Designing a minibinder against a GIY-YIG domain-containing protein

Our target is a GIY-YIG domain-containing protein from Actinomycetes, possibly a single domain of it.

Here is the target sequence: MVDLETPHDTSARLEAYQDVEGLAEWSPWAPFAEALPWAPRLPGVYLFREHDTHRIRYLGMAGERGGGGRPQGLYGGLSVHRTGTGVMSGFAEAALDRALADPAWVEARLGRLRAGHPGRTRDWARDAVLRLAPEVSWTACHERADARHLEVQVDALLRPFGLWNR

And here is the starting minibinder: MKKEEFEKEMKEFLERFAEEALKRNTGFFKNEESMNKMADSQLEQLKENLEALVPEEFKESLEKLFKSFEKKFREKVKEAYKKKNS

Every structure and every change in binding we discuss is a computer prediction, with nothing measured in the lab.

We begin with S41W, in the binder's second helix, where Ser41 rests against the target's Leu42. In the S41W variant, the binder's predicted hold on the target is weaker, so we keep the starting design. The model cannot place this variant with confidence. Presumably a bulky indole ring does not fit where a small serine sat.

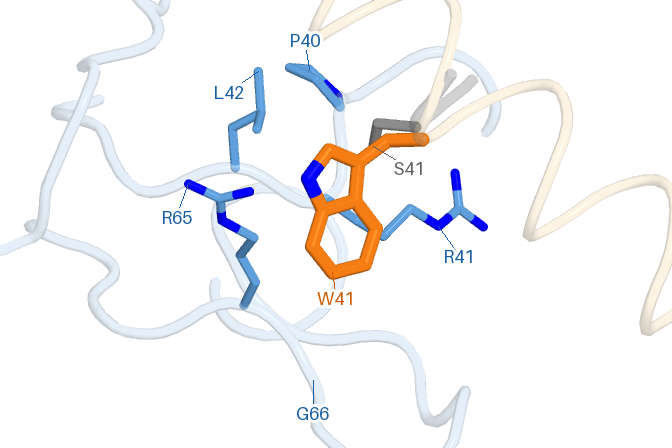
S41W near the target's Pro40, Arg41 and Leu42, with the old side chain in gray, the new one in orange and target residues in blue. Throughout, dashed lines are the polar contacts of just the one model drawn; the text counts only contacts that most of the models share.

Next is A21S, in the first helix, where Ala21 only grazes the target's Trp38. With A21S, predicted binding comes out much stronger, and this becomes the current lead. The serine itself has no lasting contact with the target. However, the binder's Phe13 now packs on Trp38, and its Arg24 lies against the target's Ser27 and hydrogen-bonds to the backbone of Pro28. The benefit looks indirect, perhaps a small shift in how the helix sits.

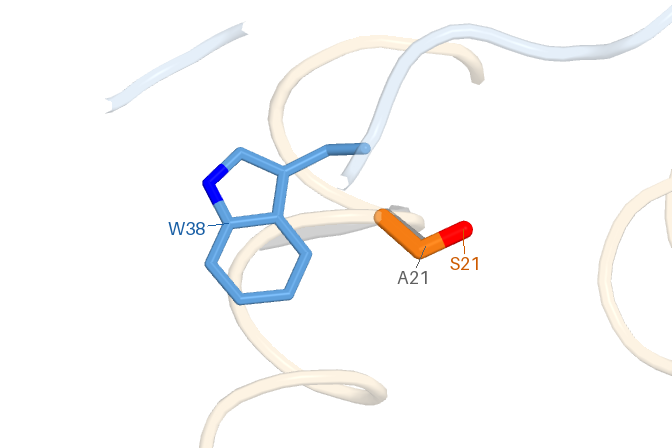
A21S beside the target's Trp38.

Now take E20N. The binder's neighboring Glu20 lies against the target's Trp38. With E20N, the modelled association seems to deteriorate sharply, and we drop the replacement. No reliable bound arrangement emerges. Asparagine is shorter than glutamate, uncharged and less suited to a helix, and any of these differences could matter.

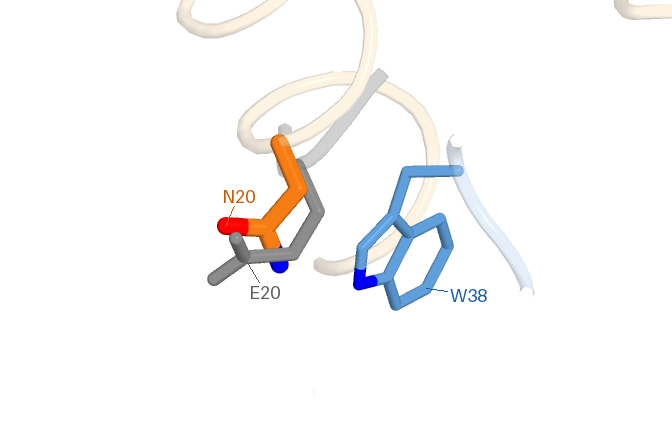
E20N beside the target's Trp38.

The next step is N49E, in the second helix, where Asn49 brushes the target's Arg41 and Tyr75. N49E is expected to weaken the complex, so the current lead stays. Glu49 does form a salt bridge with Arg41, and the binder's Arg24 and Lys37 pick up packing on the target's Ala35 and His142, respectively. But Arg24 leaves Ser27 and Pro28, and the binder's Asn25 loses its hydrogen bond to the Trp38 backbone. The new charge pair apparently does not repay those losses.

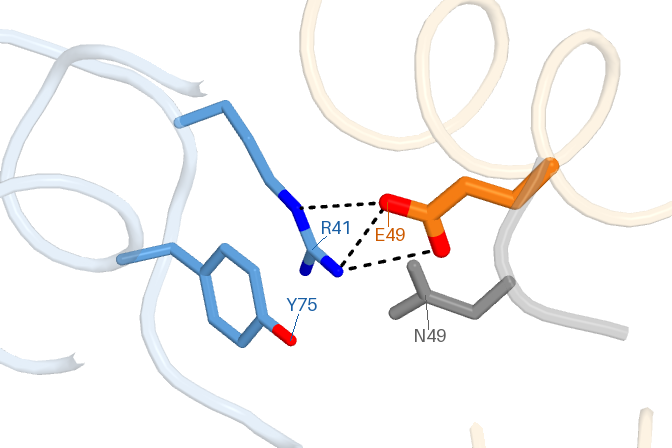
N49E with the target's Arg41 and Tyr75.

Back in the first helix, we try F17M, at a phenylalanine that packs on the target's Trp38. Given F17M, the model would expect greatly diminished binding, and we keep phenylalanine. Methionine still reaches Trp38, but the binder's Phe13 comes off that ring, its Arg24 off Ser27, and its Gln42 off Pro40. A rigid aromatic ring may support the surrounding contacts in a way that a flexible chain cannot.

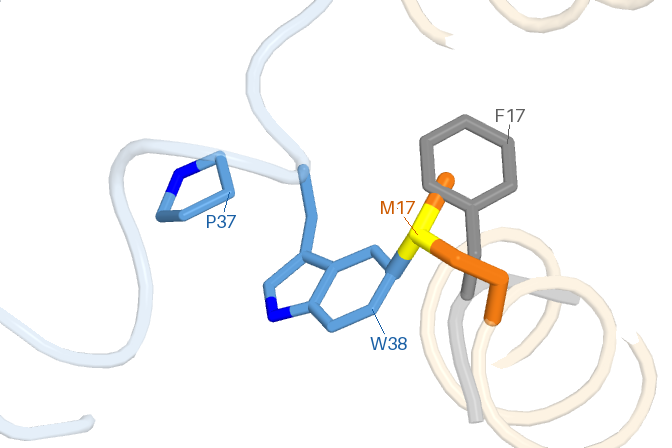
F17M with the target's Pro37 and Trp38.

With E20F we return to the binder's Glu20 and its contact with the target's Trp38. The predicted interaction loses a great deal of strength against the current lead, which we retain. The binding position becomes uncertain. An aromatic ring might seem a natural partner for tryptophan, but a hydrophobic surface alone does not appear to substitute for glutamate.

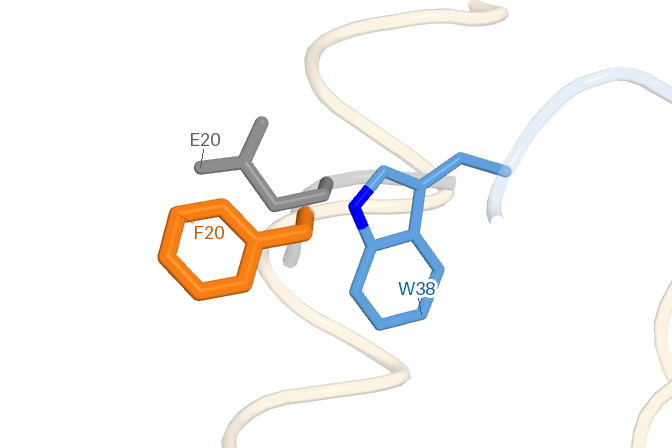
E20F next to the target's Trp38.

Consider Q45N, in the second helix. Gln45 hydrogen-bonds to the backbone of the target's Pro37 and Ala39, and packs on Arg41 and Tyr75. In the Q45N variant, the computed hold on the target is stronger, so the current lead now carries A21S and Q45N. Asn45 keeps the packing and trades those backbone bonds for a hydrogen bond to Arg41. Being one carbon shorter, it may present its amide better to the arginine, with less flexibility to give up.

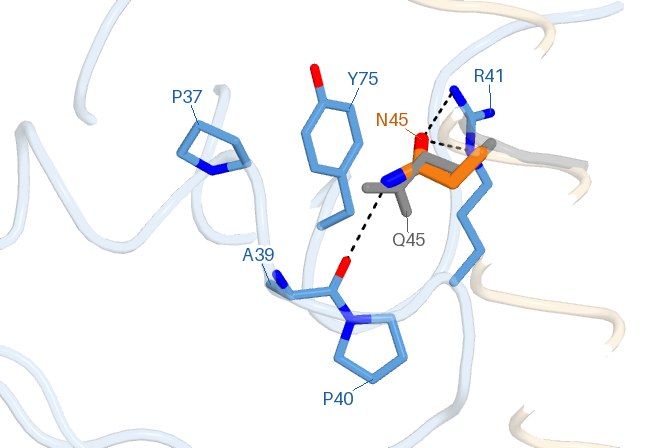
Q45N among the target's Pro37, Ala39, Arg41 and Tyr75.

Further along that helix comes A52K, where Ala52 has no regular partner on the target. With A52K, predicted binding comes out about equal to the current lead, and we keep alanine. Lysine finds no partner either, which suggests that this position lies outside the interface.

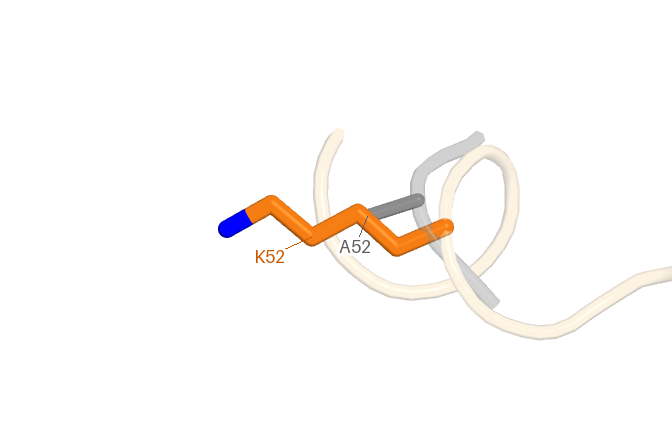
A52K, with no target residue near enough to be drawn.

Now E20R puts a positive charge in place of the binder's Glu20, which rests on the target's Trp38. With E20R, the modelled association seems to deteriorate severely, and glutamate stays. The model finds no trustworthy placement. Arginine is long and comfortable in a helix, so those properties are apparently not enough. All the alternatives we have seen lack the negative charge, although the contacts do not show why it would matter.

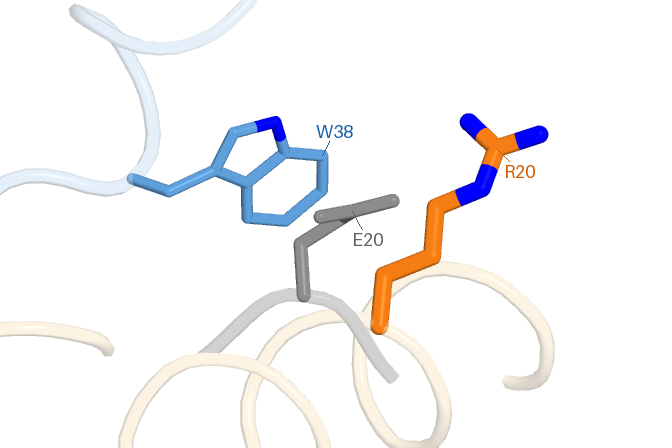
E20R alongside the target's Trp38.

We move to K37S, in the second helix. Lys37 packs on the target's Leu42 and hydrogen-bonds to the backbone of His142. K37S is expected to weaken the complex considerably, and we set it aside. Serine hardly reaches Leu42. The binder's Asn45 gains a bond to the Pro37 backbone, but its Arg16, Arg24 and Asn25 lose their packing on Trp38, Ser27 and Pro40, respectively. Lysine's reach probably helps keep the binder seated.

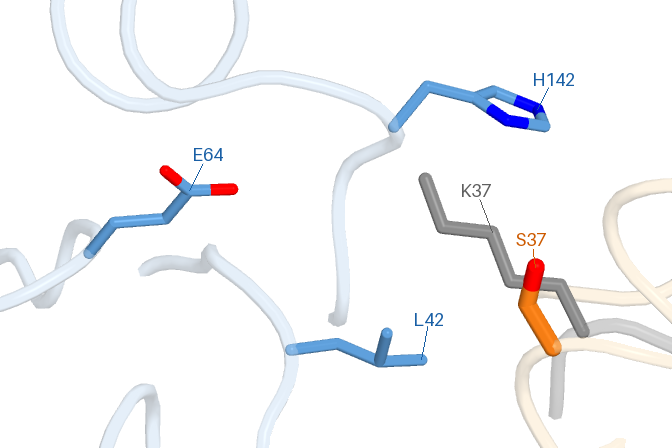
K37S with the target's Leu42 and His142.

The next step revisits E20N, now with Asn45 in place, again replacing the glutamate that touches the target's Trp38. Given E20N, the model would expect sharply diminished binding, so the current lead stands. Once more there is no dependable bound structure. The change in the second helix does not seem to relieve the need for Glu20.

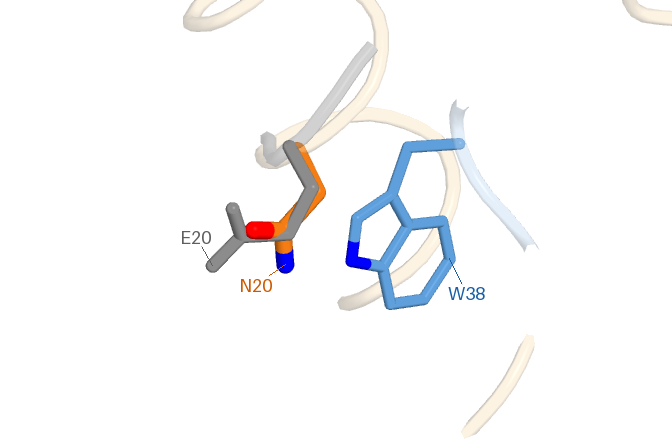
E20N and the target's Trp38, in the design carrying Asn45.

K84V takes us to the third helix, where Lys84 forms a salt bridge with the target's Glu25. The interaction made by this variant is predicted to lose much of its strength, and we keep lysine. Valine makes no stable contact, and the binder's Ser41 slips off the target's Leu42. A short, uncharged side chain cannot pair with glutamate, so this probably removes the third helix's tether to the target.

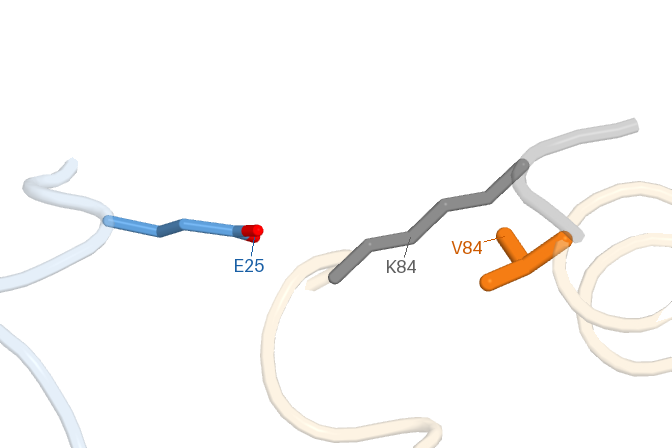
K84V near the target's Glu25.

Then comes F13H, in the first helix, where Phe13 packs on the target's Trp38. In the F13H variant, the predicted hold is essentially unchanged, and the current lead remains. Histidine has no persistent contact. The binder's Lys37 and Ser41 also leave the target's Leu42, and Lys37 loses its bond to His142. The contacts do not explain why this costs so little, but they warn us that a visible contact may be dispensable.

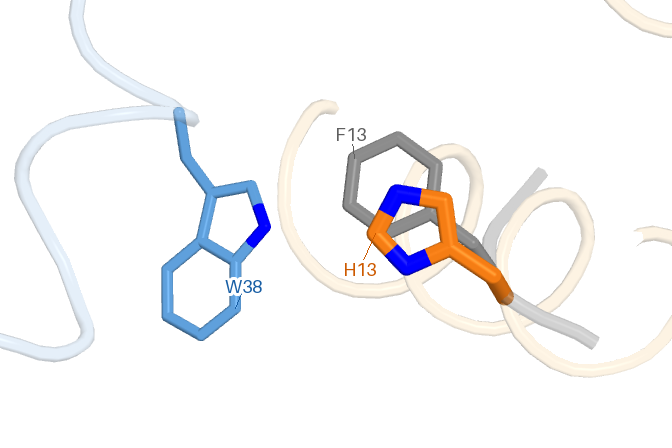
F13H beside the target's Trp38.

Our next replacement is K30A, in the loop after the first helix, where Lys30 lies against the target's His142. With K30A, computed binding comes out far weaker than for the current lead, so lysine stays. Alanine makes no steady contact. The binder's Glu33 moves onto His142, while its Asn49 loses a hydrogen bond to the target's Tyr75. Lysine's length or charge may help position this loop.

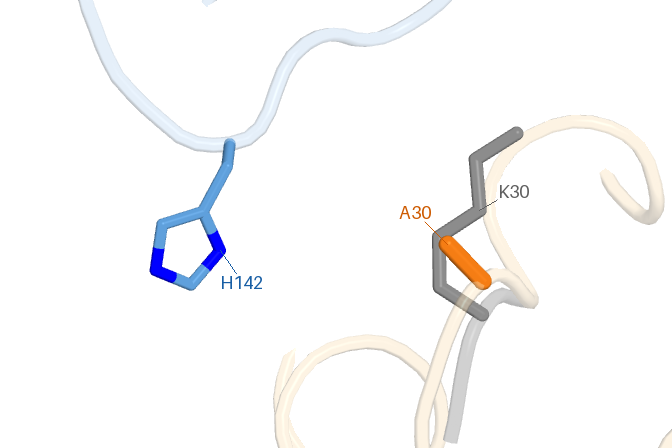
K30A near the target's His142.

Close by is F28E. At the end of the first helix, Phe28 nestles among the target's Leu42, Ala140, Cys141 and His142. With F28E, the predicted association seems to deteriorate drastically, and we discard it. The model cannot settle on a convincing complex. The likely reason is that we have removed a well-packed ring and put a charge, which prefers water, against a largely nonpolar patch.

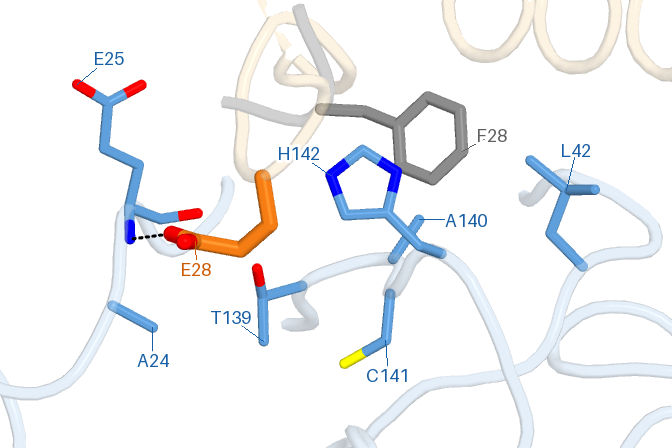
F28E with the target's Leu42, Ala140, Cys141 and His142.

In the second helix we try M38I, where Met38 lightly touches the target's Leu42. M38I is expected to weaken the complex greatly, so we keep methionine. Isoleucine does pack on Leu42, the binder's Ser41 gains packing on Pro40 and Arg41, and its Phe17 makes a backbone hydrogen bond to Trp38. Yet the binder's Phe13 and Arg16 leave Trp38, and its Arg24 leaves Ser27. The branched side chain may improve the local fit while displacing the first helix.

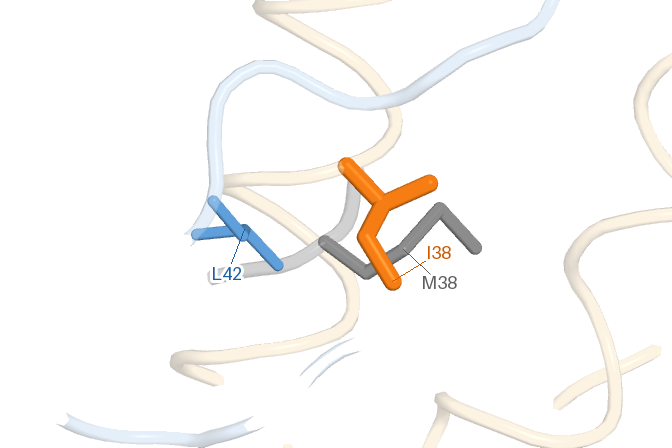
M38I beside the target's Leu42.

Now consider Q42L, in the same helix. Gln42 hydrogen-bonds to the backbone of the target's Trp38 and packs on Pro40. Given Q42L, the model would expect improved binding, and we adopt it. Leucine gives up the hydrogen bond but stays on Pro40. The binder's Ser21 now packs on Trp38, while its Lys37 loses the bond to His142. Proline's nonpolar ring plausibly suits leucine better than an amide.

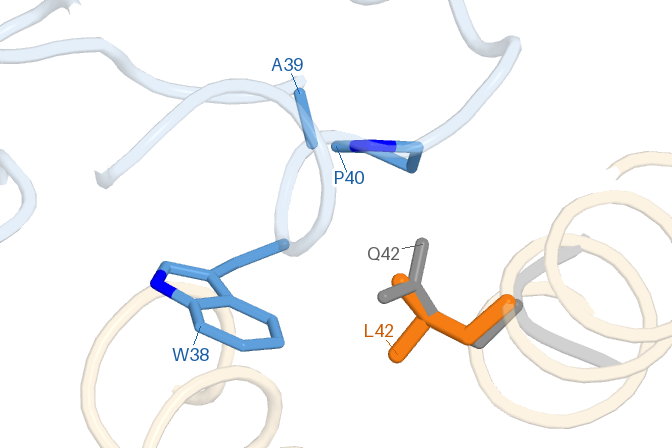
Q42L with the target's Trp38, Ala39 and Pro40.

That gives us the best design, carrying A21S, Q45N and Q42L, with a confidently modelled interface and predicted binding far stronger than at the start.

Here is its sequence: MKKEEFEKEMKEFLERFAEESLKRNTGFFKNEESMNKMADSLLENLKENLEALVPEEFKESLEKLFKSFEKKFREKVKEAYKKKNS

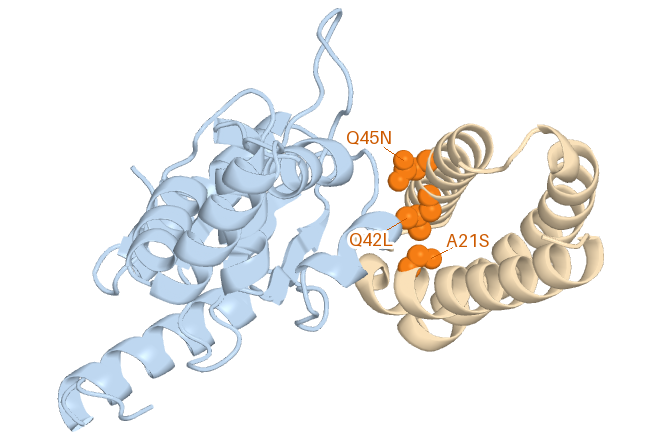
The whole final complex, with the target in pale blue, the binder in pale orange and the side chains that differ from the start as orange spheres.

So what does this target want? The predictions favor a first helix gathered around the target's Trp38, with aromatic Phe17, acidic Glu20 and small, polar Ser21, while Phe13 is more negotiable. The binder's Arg24 should reach the target's Ser27 and Pro28, since leaving Ser27 repeatedly accompanies weaker predicted binding, and its Asn25 should hydrogen-bond to Trp38 and Trp138. The patch around the target's Leu42 and Ala140 suits the nonpolar ring of Phe28.

On the second helix, the predictions favor unbranched Met38, small Ser41, a leucine at position 42 against the target's Pro40, and the short amide of Asn45 beside the target's Arg41, which also pairs with the binder's Glu48. They favor long, positive lysines at binder positions 30, 37 and 84, the last facing the target's Glu25. They argue against replacing Glu20, putting an acid at 28 or 49, crowding position 41, or buying a local contact at the expense of the first helix's fit.